# Recognition of a CoA-binding domain by a helical minibinder

The target is a CoA-binding domain-containing protein from Woeseiaceae, possibly one domain of a longer chain.

Target sequence: MSSAQDEYDDNELRRILDDTDTIAMLGASPRGNRDSHRVMRYLQQKGYRVIPVNPTLDADQTILGERVYAALADIPDEFQMVDVFRRSDAVAGIVDELLALRNKPAFLWLQLGVSDVNAANKAEDAGIEVVMDRCLKIEHSRLFS

Starting binder, 63 residues in two helices: DAERRRALYAERLREEAQILRAIRAIDEGIGGREPTPAEERELERLYARYDRVFEELEELERQ

The target's site combines helical residues, including D35, R38, K137, I138, S141 and R142, with loop residues such as N33, R34, L112 and C135. All structures and effects of sequence changes described here are computed, not measured.

## 1. Candidate L13D

L13, on the binder's first helix, rests against target I138 and R142. In terms of binding the target, L13D presumably makes the binder far inferior to the starting design. No reliable pose emerges. The likely cause is that a short, charged side chain cannot provide leucine's nonpolar cover for I138.

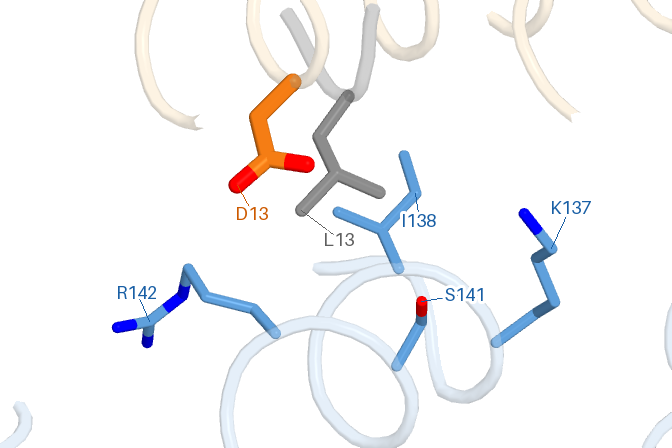
L13D beside target K137, I138, S141 and R142, with the old side chain in gray, the new one in orange and target residues in blue. In every panel, a dashed line is a polar contact in that particular model; the text follows the consensus of the predictions, so the two can differ.

## 2. Candidate L20K with Y50F

Binder L20, on the first helix, lies against target D35, L112 and C135, while Y50, on the second, leans on target R38. In the prediction, L20K with Y50F appears to compromise binding severely. The complex cannot be placed with confidence. Burying a lysine charge beside L112 and C135 could be costly, but the loss of the tyrosine hydroxyl may also contribute.

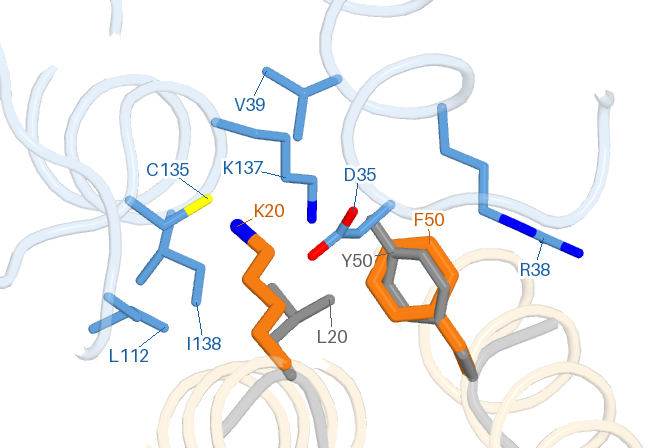
L20K and Y50F, laid onto the earlier design's pose, with target D35, R38, V39, L112, C135, K137 and I138.

## 3. Candidate L20F with L57F

Binder L20 fills the space by target D35, L112 and C135, whereas L57, on the second helix, only grazes target K137. The L20F and L57F variant, built from the starting design, is predicted to be the weaker binder. Its pose is uncertain. Both replacements remain hydrophobic, so the bulk or shape of either ring may be responsible.

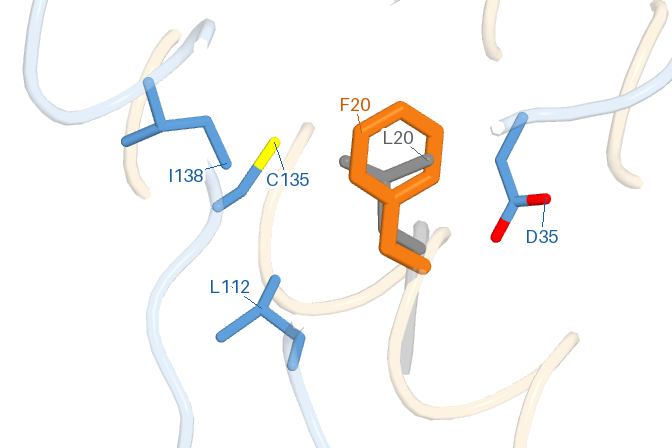
L20F with target D35, L112, C135 and I138.

## 4. Candidate I23K with Y47D

Binder I23, on the first helix, has no lasting target contact, and Y47, on the second, lies along target N33 and R34. As a variant of the starting design, I23K with Y47D is expected to be about equally effective as a binder, and it is not retained.

K23 forms a salt bridge with target D35 but approaches the like charge of R38, while D47 only brushes target N33 and R38. Binder R24 trades its own bridge with D35 for a hydrogen bond to the target's L112 backbone. Gains and losses plausibly cancel.

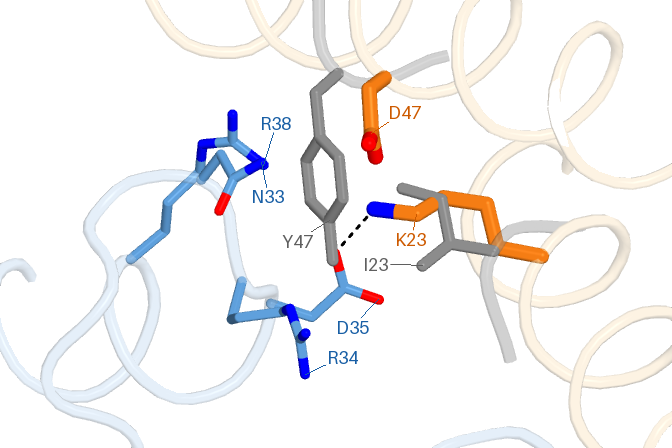
Y47D and I23K with target N33, R34, D35 and R38.

## 5. Candidate A17I with L57M

Binder A17, on the first helix, just reaches target L112 and I138, and L57 just reaches target K137. If we introduce A17I and L57M, the predicted result is looser binding. I17 now packs against I138, and M57 remains marginal. The contacts do not explain the decline, but they show that added hydrophobic contact need not improve a design.

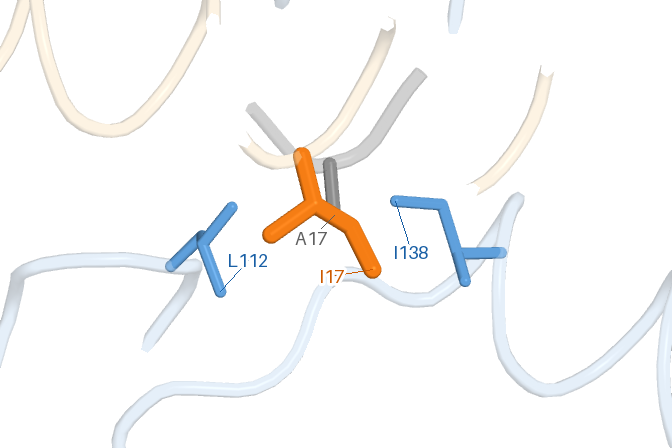
A17I with target L112 and I138.

## 6. Candidate R12K

R12, on the binder's first helix, makes no persistent contact with the target. In terms of binding, R12K presumably leaves the binder on par with the starting design, which remains the best so far. K12 is equally uninvolved, as might be expected when one positive side chain replaces another outside the interface.

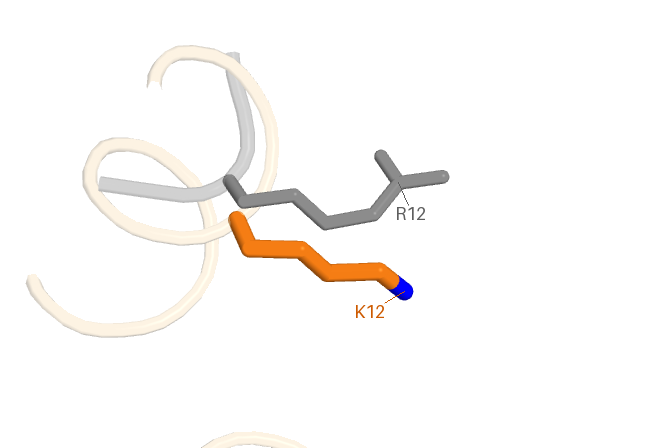
R12K, with no target residue close enough to be drawn.

## 7. Candidate Q18R with D51N

Binder Q18, on the first helix, has no regular target partner, while D51, on the second, forms a salt bridge with target R38. By computation, Q18R with D51N appears to boost binding, and both replacements are carried forward.

R18 stays clear of the target. N51 packs against target N33 and R38, hydrogen bonding to the backbone of the first and to the second. Elsewhere, binder R24 bonds to the target's L112 backbone and binder E58 pairs with target R41. An amide can both donate and accept hydrogen bonds, which may suit this spot, although neither replacement is tested alone.

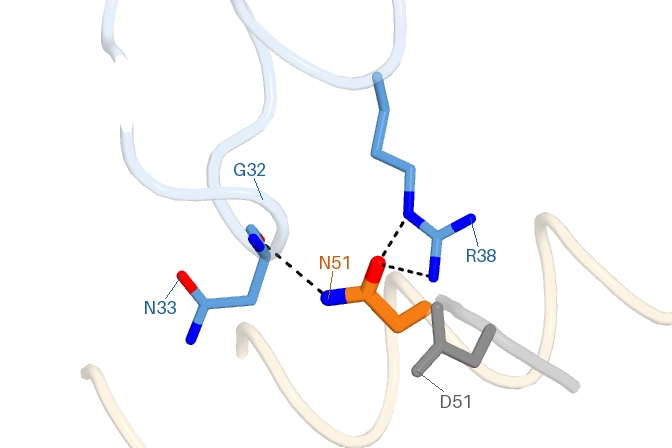
D51N with target G32, N33 and R38.

## 8. Candidate L13Y with R24I

Binder L13 now contacts target I138, S141 and R142. R24, also on the first helix, bonds to the backbone of target L112 and rests on G113. The L13Y and R24I variant, built from the best design so far, is predicted to be much the weaker binder.

Y13 hydrogen bonds to S141 and still meets R142, but leaves I138. I24 lies against L112 and G113 without the backbone bond. Either loss could account for the result.

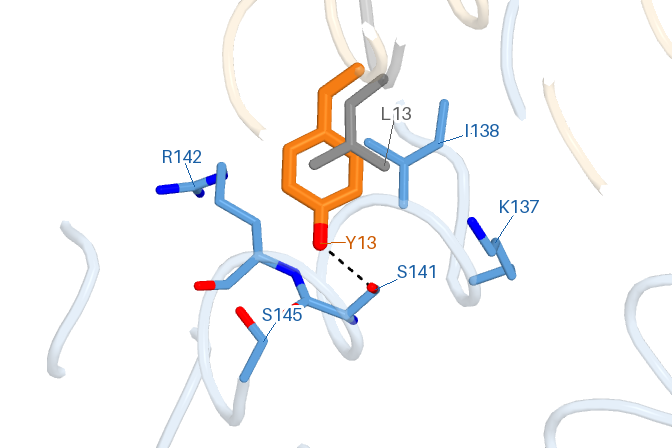
L13Y with target K137, I138, S141, R142 and S145.

## 9. Candidate L13D

Aspartate again replaces the binder leucine that covers target I138, S141 and R142, this time alongside R18 and N51. As a variant of the best design so far, L13D is expected to be a far weaker binder.

D13 touches I138, forms a salt bridge with target K137 and hydrogen bonds to S141, while binder E16 stops packing against K137. These polar gains probably cannot repay the cost of stripping water from a carboxylate and losing leucine's nonpolar surface.

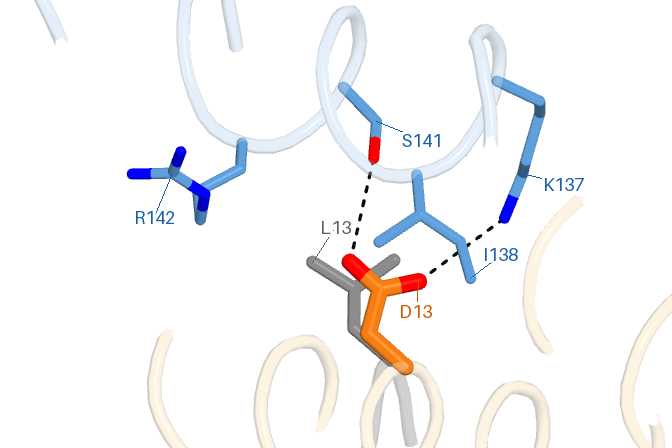
L13D with target K137, I138, S141 and R142.

## 10. Candidate L13A with E61Q

Binder L13 spans target I138, S141 and R142, and E61, late in the second helix, pairs with target K46. If we introduce L13A and E61Q, the modelled result is much looser binding.

A13 scarcely reaches I138, and Q61 gives up the salt bridge for glancing contacts with target Y42, S141 and S145. Alanine probably leaves the space beside I138 underfilled, though the lost charge pair may share the blame.

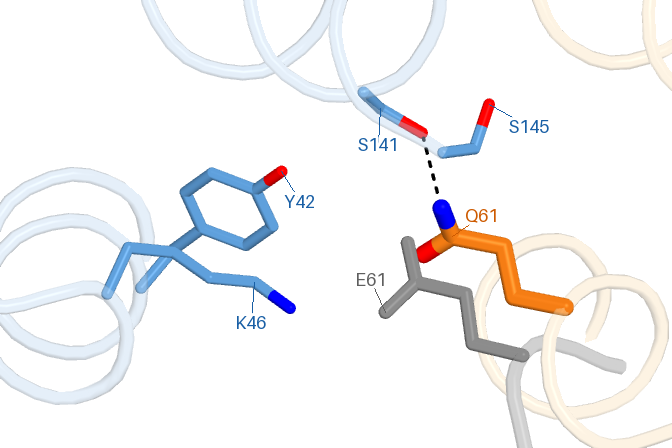
E61Q with target Y42, K46, S141 and S145.

## 11. Candidate E55D

E55, on the binder's second helix, makes a salt bridge with target R38. In terms of binding the target, E55D presumably makes the binder superior to the best design so far, and it is carried forward.

D55 keeps the bridge, and binder E58 now pairs with R38 too. Binder N51 no longer packs against that arginine, and binder R21 is no longer near the like charge of target R134. The shorter acid may hold R38 where two carboxylates can share it.

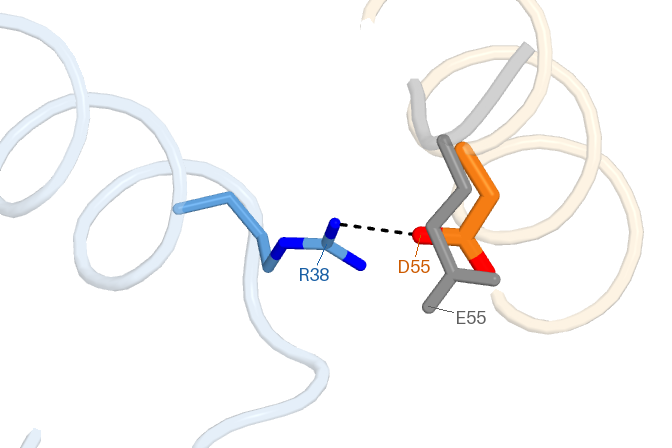
E55D with target R38.

## 12. Candidate L20F with Y47H

Binder L20 sits against target D35, L112 and C135, and Y47 against target R34. In the prediction, L20F with Y47H appears to compromise binding heavily.

F20 keeps leucine's partners and adds target F85 and Q111, while H47 touches target N33 and R34. Binder R24, however, loses its hold on target L112, G113 and V114. The larger ring may push the helix away from that loop, which would fit candidate 3, but L20F is never isolated.

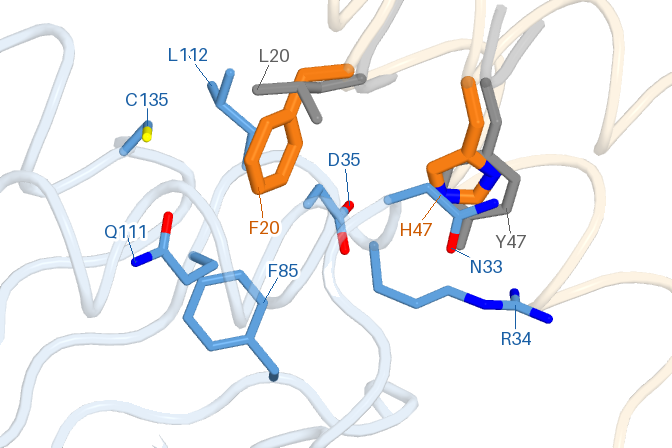
L20F and Y47H with target N33, R34, D35, F85, Q111, L112 and C135.

## 13. Candidate A17E with R49E

Binder A17 lightly touches target L112 and I138, while R49, on the second helix, has no consistent target contact. The A17E and R49E variant, built from the best design so far, is predicted to be neither stronger nor weaker, and it is set aside.

E17 packs against L112, and E49 stays out of contact. Binder L20 loses target C135, and binder R24 loses target G113 and V114, perhaps offsetting the gain.

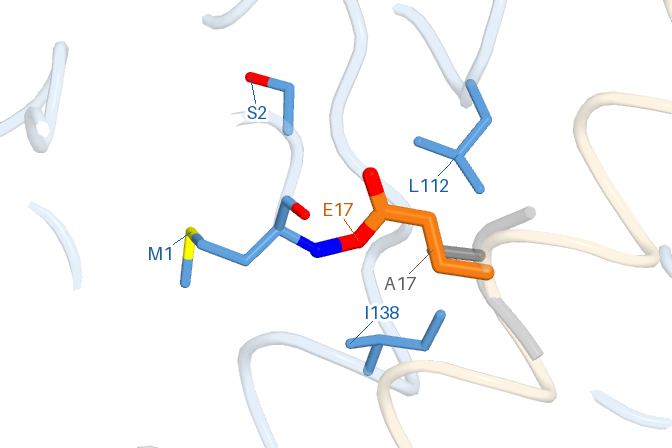
A17E with target M1, S2, L112 and I138.

## 14. Candidate A10M

A10, early in the binder's first helix, does not engage the target. As a variant of the best design so far, A10M is expected to be an equally effective binder, and alanine is kept. M10 reaches target R142, and binder R6 hydrogen bonds to target S145. These contacts at the rim are probably too exposed to add much.

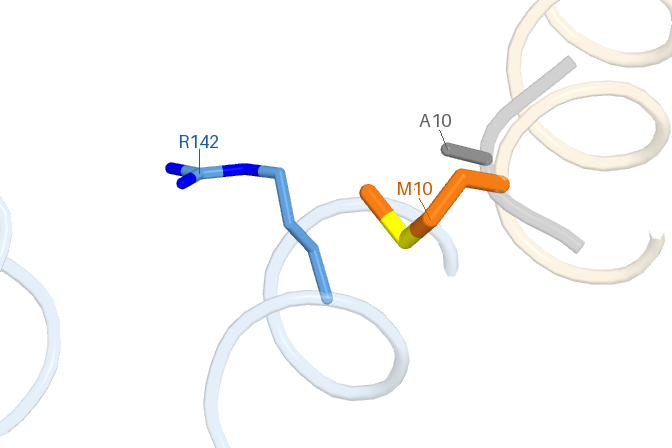
A10M with target R142.

## 15. Candidate E16N with F54L

Binder E16, on the first helix, packs against target K137 and I138 and forms a salt bridge with the lysine. F54, on the second, rests on target R38 and K137. If we introduce E16N and F54L, the computed result is far looser binding.

No dependable pose is found. The pair removes both a counter-charge and an aromatic face from K137, and either could be the decisive loss.

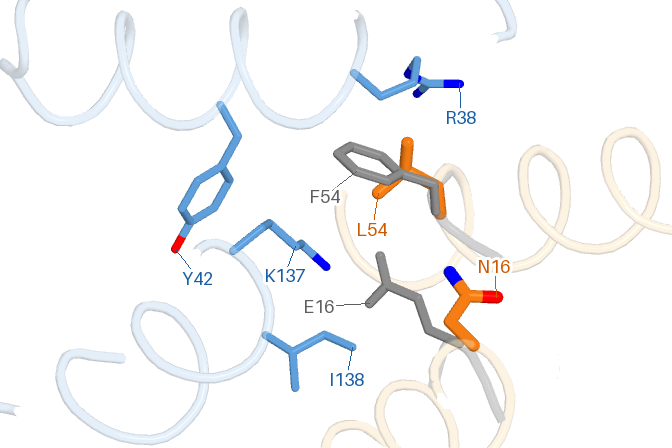
F54L and E16N, laid onto the earlier design's pose, with target R38, Y42, K137 and I138.

## 16. Candidate L13I

This replacement puts an isomer in place of binder L13, which meets target I138, S141 and R142. In terms of binding the target, L13I presumably makes the binder inferior to the best design so far.

I13 retains only I138. Farther along the helix, L20 loses target C135 and R24 loses its bond to the target's L112 backbone. Isoleucine branches closer to the main chain, so the result suggests that shape matters here as well as hydrophobicity.

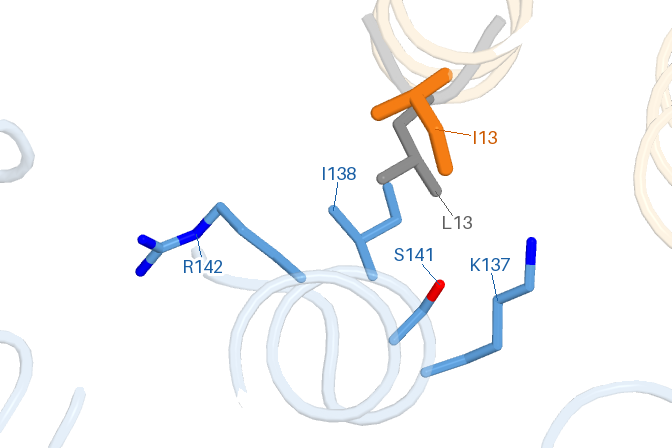
L13I with target K137, I138, S141 and R142.

## 17. Candidate L13A with F54Y

Binder L13 covers target I138, S141 and R142, and F54 lies against target R38 and K137. By computation, L13A with F54Y appears to compromise binding greatly.

Y54 preserves the ring's contacts and adds a hydrogen bond to the R38 backbone, whereas A13 makes only slight contact with I138. Given candidate 10, alanine is the likelier cause, although tyrosine is not tested separately.

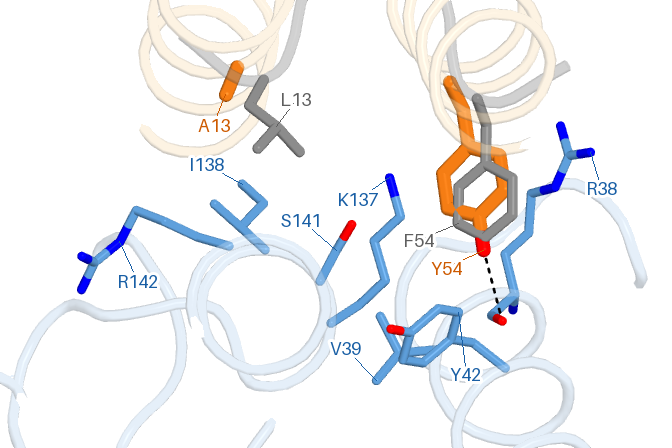
F54Y and L13A with target R38, V39, Y42, K137, I138, S141 and R142.

## What the target asks of a binder

The best design overall is candidate 11, carrying Q18R, D51N and E55D. It has a confidently modelled interface and is predicted to bind far better than the starting design.

Final sequence: DAERRRALYAERLREEARILRAIRAIDEGIGGREPTPAEERELERLYARYNRVFDELEELERQ

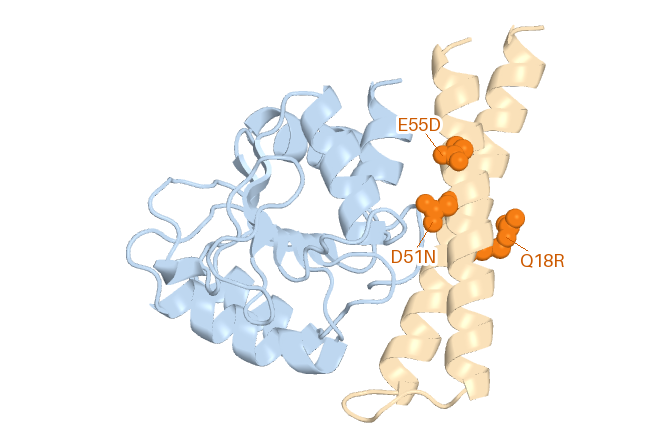
The final complex, with the target in pale blue, the binder in pale orange and side chains that differ from the start as orange spheres.

On the binder's first helix, the predictions most clearly favor leucine at position 13, against target I138, S141 and R142. They also favor keeping L20 by target L112 and C135, an acid at 16 for target K137, and R24 along the target's L112 backbone, though this evidence comes from paired replacements.

On the second helix, the favored arrangement surrounds target R38. Binder Y50 and F54 supply aromatic packing, N51 links R38 to the target's N33 backbone, and D55 and E58 supply negative charge, with aspartate preferred to glutamate at 55.

The predictions argue against changing the size, branching or charge of L13, and more tentatively against lysine or phenylalanine at 20 and against removing both the acid at 16 and the ring at 54. Extra contacts at positions 10 and 17 bring no predicted gain. Close fit at the two leucines and well-placed polar partners for R38 appear to matter more than simply touching more of the target.